The target was a Rieske domain-containing protein from Sulfolobaceae. Its site comprised the strands near the amino terminus, the turn between them, and neighbouring strands and loops.

Target sequence: MLTFTQINGYPVMVYNKDGINYYWLAGCPHKKRPLNDAKVYDDKIECPFHHAVFSLISGELLTPPKSKTPCINCKLVRIIVSNDKISFEGEPFIPQLPDKKS

Starting antibody Fv: VH: EVQLVQSGAEVKKPGSSVKVSCKASGGIFSNFNISWVRQAPGQGLEWMGVILLSRGTTNYAQKFQGRVTITADESTSTAYMELSSLRSEDTAVYYCARAKPTGYVLDYWGQGTLVTVSS VL: NFMLTQPHSVSESPGKTVTISCTRSSGNIERSLVQWYQQRPGSAPTTVIYENNKRPSGVPDRFSGSIDSSSNSASLTISGLKTEDEADYYCQSYEFGSNALVFGGGTKLTVL

In silico complex, binder last:
């Protein structure tokens, strides 16, 4: 089961499988888009913008994005949570929707 | 325990600005997320924006973008919300509330500040 | 980008059970945690349910929260209704990517 929250202003997704929690930054590393509306199946998350697929267990890329823009260092950012403090395995970012015209 | 105490009621003329203060006690202020929420008479709660003190950033509701400024003074543990170009529809009770360091829960609320914009 | 819709008012007799709904207009409610706030007249809101179904310390266990993914809604249920429960109730969620908080329109609960 995947739920979305925040810790210290960072958007976090928590994947619970068999009582084990996996904490990830809730953003796709490809174009730094939010993952709150992503498809989730079989321990995987599919970014709704360019359809990259990642493991919710390992954070590794399973299916590359459908985009001309390459995905550099393409894995989910793992989060380690301790007493409302966080640290990251990878470079953190704040996910943003595409720019709006208006 | 965390407490939020707001400045007193204000009466303002249309076209002016108001700045409401929110003094925090308890906890570590630099880790707070302080949201501002208003409530017009007889109406529901409306989120205005937040300051994320741990990261020093702000985020404003689109409706208030360009009119609201949220700031903080860490030396006094005080957050401020300033709303400019006031109109009669800005008459409301303005609340500050702390969001928990984890999640999107507003777990401590100030007492509210009535701002009346006289026409 | 989304709205939370609540009934304008509900009423029920003391000792009975009431359920207040909160329907999300778009996106998946299961993915966003829902809070419920109680506001008595003249007072600031207080939290009665957080993270869908959790109670803060001091909130009676007759208050409960739930999520229904098929109707894309959250519910606040108050059993053993007491006259002191008469208040306005607001659900709250968030638009995750923008960190914007979204409140429901509020429900006036009358205990008759």
């Amino acid at each position: 089961m995947l739920t979305f929250t925040q810790i210290n202003g960072y958007p976090v997704m928590v994947y619970n499988k068999d009582g084990i929690n996996y904490y990830w930054l809730a953003g796709c590393p490809h174009k730094k888009r939010p993952l709150n509306d992503a498809k989730v199946y079989d321990d995987k998350i599919e970014c709704p913008f360019h359809h990259a697929v990642f493991s919710l267990i390992s954070g590794e890329l399973l299916t590359p994005p459908k985009s001309k823009t390459p995905c550099i260092n393409c894995k989910l950012v793992r989060i380690i949570v301790s007493n409302d403090k966080i640290s990251f395995e990878g470079e953190p970012f704040i996910p943003q929707l595409p720019d709006k015209k208006s | 325990e965390v407490q939020l105490v707001q400045s007193g009621a204000e009466v303002k003329k249309p076209g002016s600005s108001v700045k409401v203060s929110c003094k925090a006690s308890g906890g570590i202020f630099s880790n707070f997320n302080i949201s501002w929420v208003r409530q017009a008479p007889g109406q529901g709660l409306e989120w205005m924006g937040v300051i994320l003190l741990s990261r020093g950033t702000t985020n404003y509701a689109q409706k208030f973008q360009g009119r609201v400024t949220i700031t903080a003074d860490e030396s006094t543990s005080t957050a401020y919300m300033e709303l400019s170009s006031l109109r009669s529809e800005d008459t409301a009770v303005y609340y500050c509330a702390r969001a928990k360091p984890t999640g999107y829960v507003l777990d401590y609320w100030g007492q509210g500040t009535l701002v009346t914009v006289s026409s | 980008n989304f709205m939370l819709t609540q009934p304008h008012s509900v009423s029920e007799s003391p000792g009975k059970t009431v359920t207040i709904s909160c329907t999300r207009s778009s996106g998946n409610i299961e993915r966003s945690l829902v809070q419920w706030y109680q506001q008595r007249p003249g007072s600031a809101p207080t939290t009665v349910i957080y993270e869908n179904n959790k109670r803060p310390s001091g909130v009676p266990d007759r208050f409960s929260g739930s999520i229904d993914s098929s109707s894309n809604s959250a519910s606040l249920t108050i059993s053993g209704l007491k006259t002191e429960d008469e208040a306005d109730y607001y659900c709250q969620s968030y638009e995750f990517g923008s960190n914007a908080l979204v409140f429901g329109g509020g429900t006036k609960l009358t205990v008759l």

Every structure and binding effect described here was computed, not measured. The prefixes H: and L: mark the antibody's heavy and light chains, each numbered sequentially; target residues carry no prefix.

Step 1 changed R to F at position H:55, in CDR-H2. The starting design had no reliable pose, so the arginine's partners were unknown. In this variant, predicted recognition of the target was poorer. Its pose was also uncertain, leaving no contacts to explain the result, and arginine stayed.

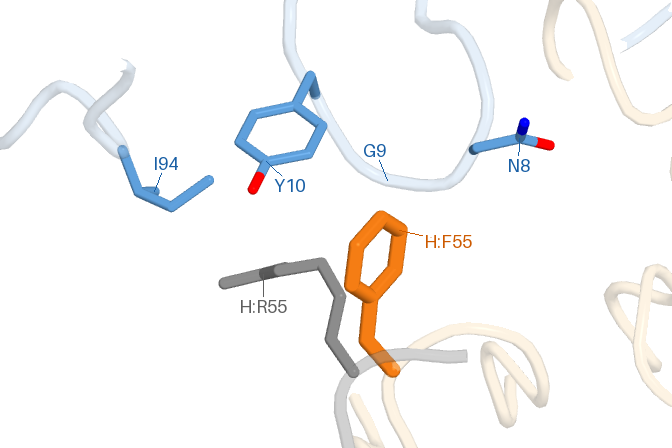
R to F at H:55, with the old side chain gray, the new one orange, and target N8, G9, Y10 and I94 blue. Each close-up shows one of several predicted models, with close polar atoms joined by dashes; the text follows the consensus of the predictions, so the two can differ.

Step 2 changed P to H at position H:101, in CDR-H3, where the proline's contacts were likewise undefined. With histidine engineered in, the antibody was modelled as a looser partner. No dependable pose emerged to show why, and the starting design remained the current lead.

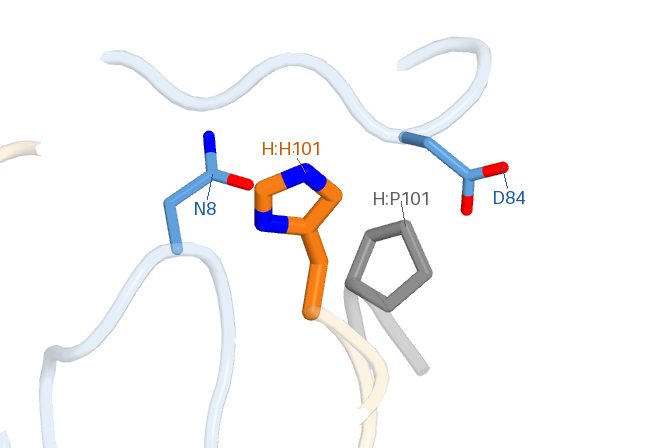
P to H at H:101, with target N8 and D84.

Step 3 combined L to Y at position H:52, in CDR-H2, with Y to T at position H:104, in CDR-H3. Neither original residue had assignable contacts. The pair was predicted to strengthen binding greatly and was carried forward. H:Y52 lay against N8 and G9, while H:T104 only grazed T5 and Q6. A flat ring may have suited the turn, or the smaller threonine may have relieved crowding; the two contributions could not be separated.

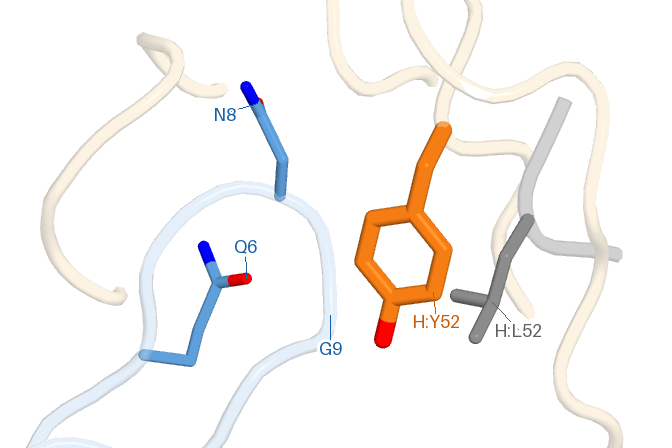
L to Y at H:52, with target Q6, N8 and G9.

Step 4 changed N to G at position H:33, in CDR-H1, where asparagine brushed Q6 and N8. This hurt predicted binding and was dropped. Glycine made no lasting contact. Although H:Y52 gained contacts with Q6 and H:R55 reached F88, the arginine lost its hydrogen bond and packing with N8. The asparagine may have helped align its neighbours around the turn.

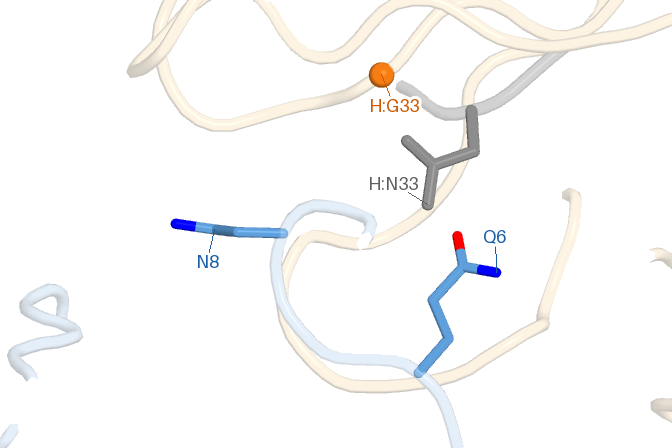
N to G at H:33, with target Q6 and N8.

Step 5 changed R to M at position L:31, in CDR-L1. Arginine rested against F4, paired with its backbone, and hydrogen-bonded to the A38 backbone. The mutation did essentially nothing to computed binding, so arginine stayed. Methionine kept both F4 interactions, suggesting that the lost A38 bond was dispensable.

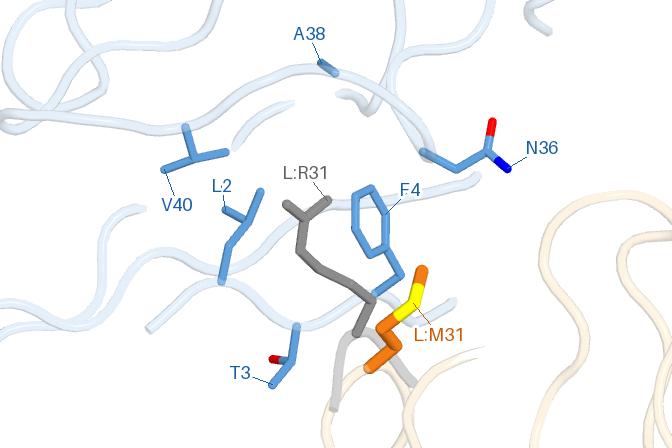
R to M at L:31, with target residues including F4 and A38.

Step 6 changed G to L at position L:97, in CDR-L3, where glycine had no consistent partner. Against the current lead, the predicted advantage went to the variant, which replaced it. Leucine nestled against the target's P34, N36 and L97, probably covering loop surface that glycine had left exposed.

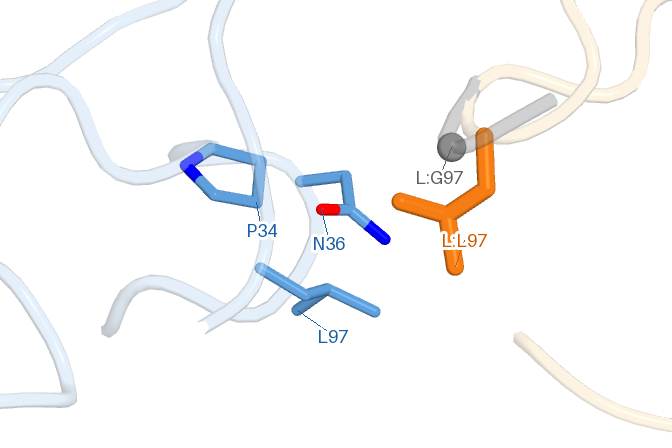
G to L at L:97, with target P34, N36 and L97.

Step 7 changed F to V at the adjacent position L:96. Phenylalanine had touched F4, P11, A26, P34 and N36. In the valine variant, modelled recognition was better, and the mutation was kept. Valine touched only F4 and N36, so added contact could not explain the gain. Perhaps the ring had been too bulky to sit comfortably.

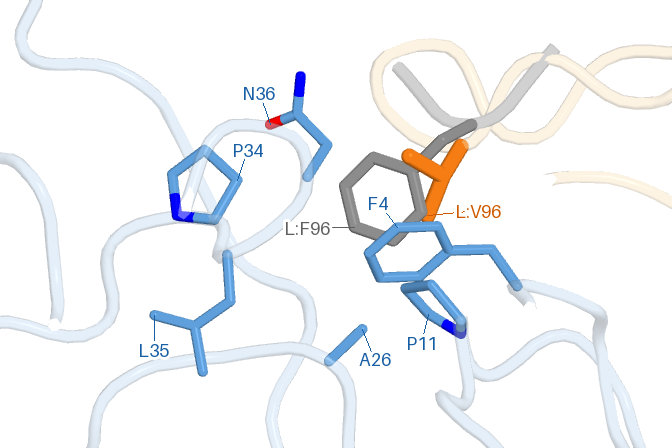
F to V at L:96, with target F4, P11, A26, P34, L35 and N36.

Step 8 changed R to A at position L:31. In the current lead, arginine lay against L2 and F4 and hydrogen-bonded to both backbones. With alanine, the antibody was predicted to be about as tight a partner, and the lead stood. Only the backbone pairing with F4 survived, implying that the main chain mattered most here.

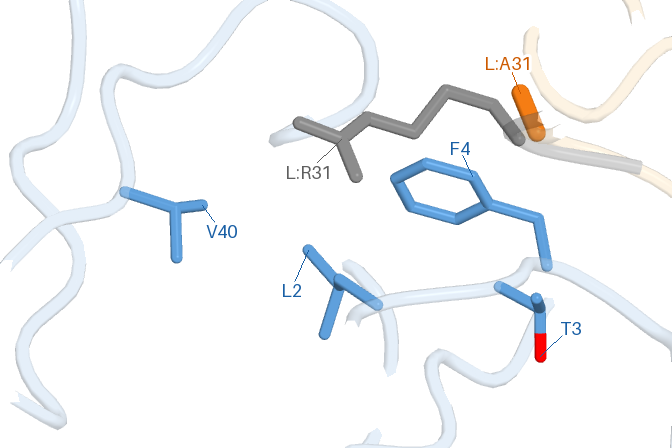
R to A at L:31, with target L2, T3, F4 and V40.

Step 9 changed T to L at position H:102, in CDR-H3, where threonine leaned on I7. The calculation indicated stronger binding, and leucine joined the lead. It reached V81 as well as I7, while H:N33 gained a hydrogen bond to N8. A longer, wholly nonpolar side chain plausibly suited these hydrophobic strand residues better.

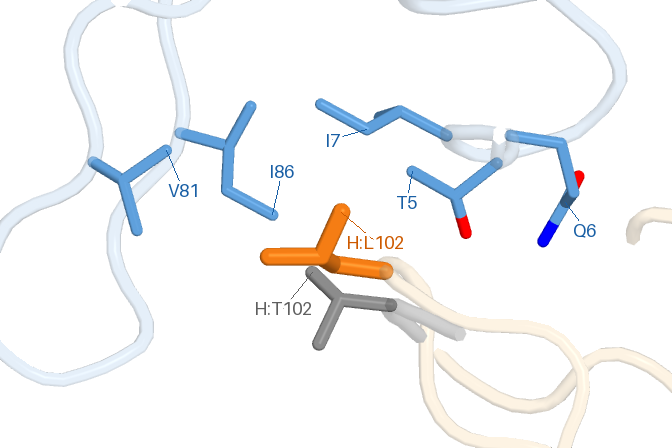
T to L at H:102, with target residues including I7, V81 and I86.

Step 10 changed E to L at position L:30, in CDR-L1, where glutamate lay against M1. This made little difference to predicted binding and was not kept. Leucine also met M1, so that contact apparently needed no charge.

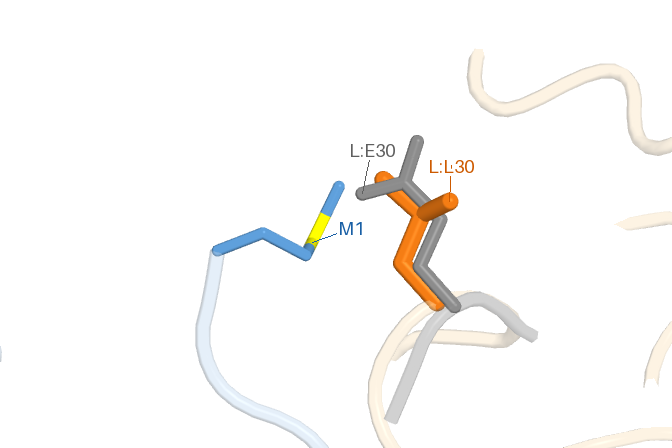
E to L at L:30, with target M1.

Step 11 changed G to L at position H:103, in CDR-H3. The glycine backbone had hydrogen-bonded to both the backbone and the side chain of Q6. The mutation sharply reduced computed binding and was rejected. Leucine held no stable contact, and H:P101 also lost its bond to Q6. New contacts, including those of H:Y52 with Q6, did not compensate. A side chain here probably kept the loop from approaching the strand.

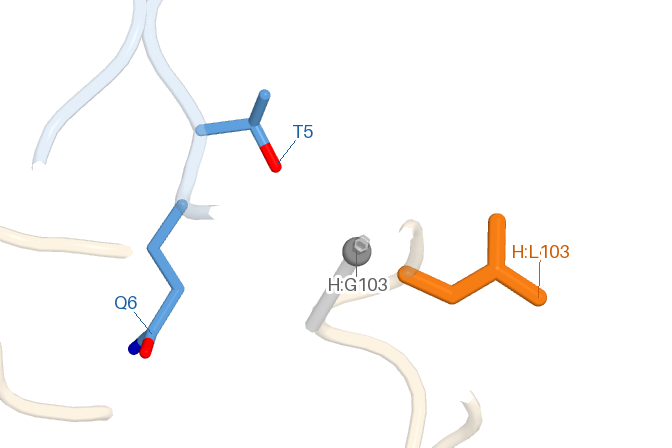
G to L at H:103, with target T5 and Q6.

Step 12 changed G to R at position H:103, replacing the same Q6-bonded glycine. The predicted advantage lay with the current lead, which was retained. The arginine backbone still bonded to the Q6 side chain, but the pairing between backbones disappeared, as did the H:N33 bond to N8 and the L:E30 contact with M1. Despite some added CDR-L3 packing, bulk again seemed to disturb the close fit.

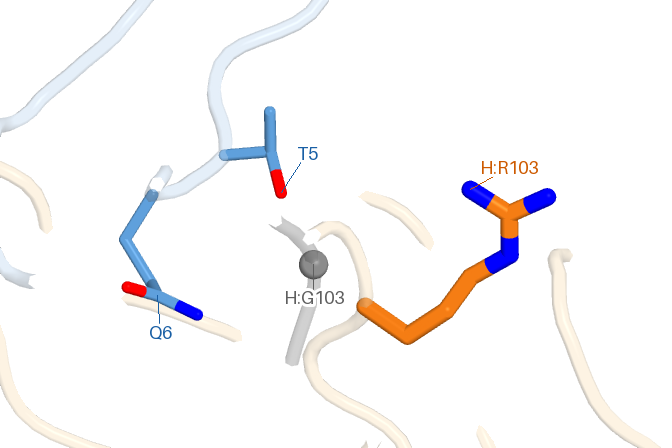
G to R at H:103, with target T5 and Q6.

Step 13 changed S to I at position H:54, in CDR-H2, where serine hydrogen-bonded to N8. Modelled recognition was intact but no better, so serine stayed. Isoleucine pressed against N8 instead, and H:N33 lost its bond to that residue. Packing may have offset the missing polar interactions.

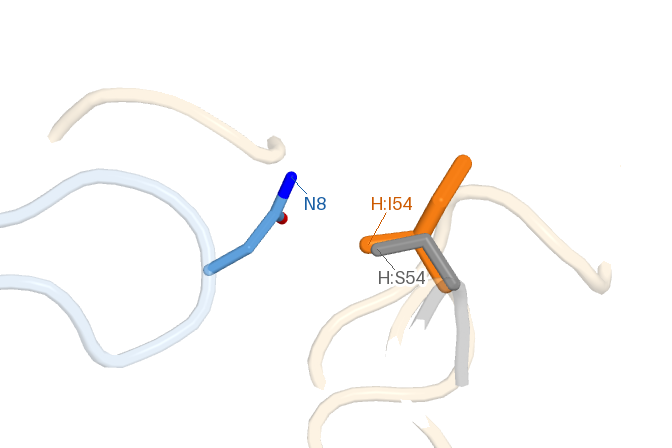
S to I at H:54, with target N8.

Step 14 changed L to P at position L:97, whose leucine then touched the target's P34 and L97. Proline made the antibody a looser partner in the prediction and was discarded. Both contacts persisted, and the L:V96 backbone gained a hydrogen bond to N36, while L:R31 lost one to L2. These exchanges gave no clear explanation, though proline may have constrained the loop unfavorably.

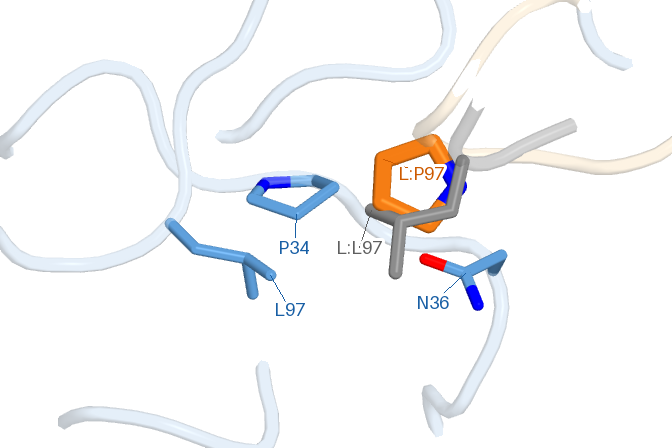
L to P at L:97, with target P34, N36 and L97.

Step 15 combined S to A at position H:54 with R to K at position L:31. Serine had bonded to N8; arginine had bonded to the L2 and F4 backbones and rested against F4. Together, the mutations were predicted to leave binding about unchanged, and neither was adopted. Alanine only skimmed N8, and H:N33 lost its bond there. Lysine kept the F4 interactions but traded the L2 bond for one to the N36 backbone and a salt bridge with D37. Gains and losses may have cancelled, or each may have been small.

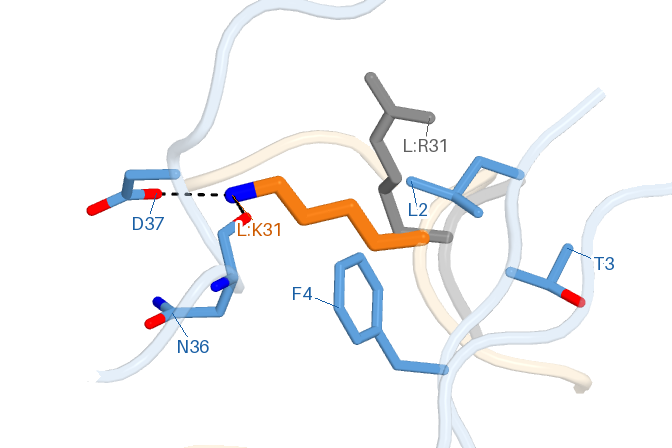
R to K at L:31, with target L2, T3, F4, N36 and D37.

The best design overall was the lead from step 9, carrying H:Y52, H:L102, H:T104, L:V96 and L:L97. Its predicted binding was far better than that of the start, and its interface was modelled with confidence.

Final sequence: VH: EVQLVQSGAEVKKPGSSVKVSCKASGGIFSNFNISWVRQAPGQGLEWMGVIYLSRGTTNYAQKFQGRVTITADESTSTAYMELSSLRSEDTAVYYCARAKPLGTVLDYWGQGTLVTVSS VL: NFMLTQPHSVSESPGKTVTISCTRSSGNIERSLVQWYQQRPGSAPTTVIYENNKRPSGVPDRFSGSIDSSSNSASLTISGLKTEDEADYYCQSYEVLSNALVFGGGTKLTVL

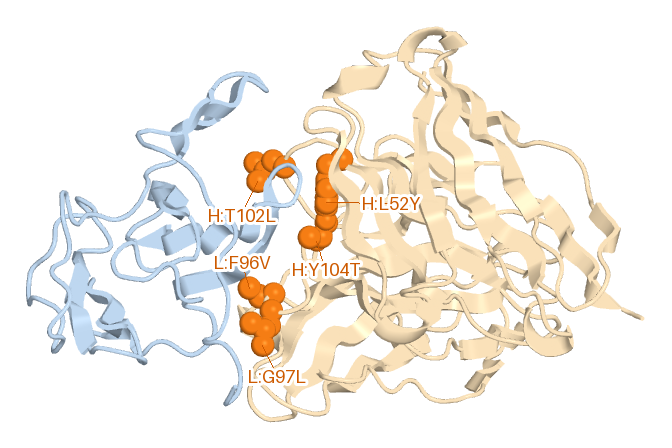
The whole final complex, with the target pale blue, the antibody pale orange, and side chains that differ from the start as orange spheres.

The predictions favored a binder that met the target backbone to backbone, with L:R31 at F4, H:G103 at Q6 and H:P101 at N8. Around the turn, they favored asparagine at H:33, and the best design placed an aromatic ring at H:52, tested only together with threonine at H:104. H:R55 hydrogen-bonded to N8 and Y10, L:N99 bonded to G9, and L:Y94 lay along F4, T5 and Q6. Nonpolar side chains of moderate size were preferred on the flanks: leucine at H:102 against I7 and V81, leucine at L:97 against the target's loops, and valine at L:96 beside F4.

The side chains tried at L:30, L:31 and H:54 made little predicted difference. The choices to avoid were bulk in place of glycine at H:103, phenylalanine at L:96, proline at L:97 and glycine at H:33, along with phenylalanine at H:55 and histidine at H:101, both tested only in the starting design.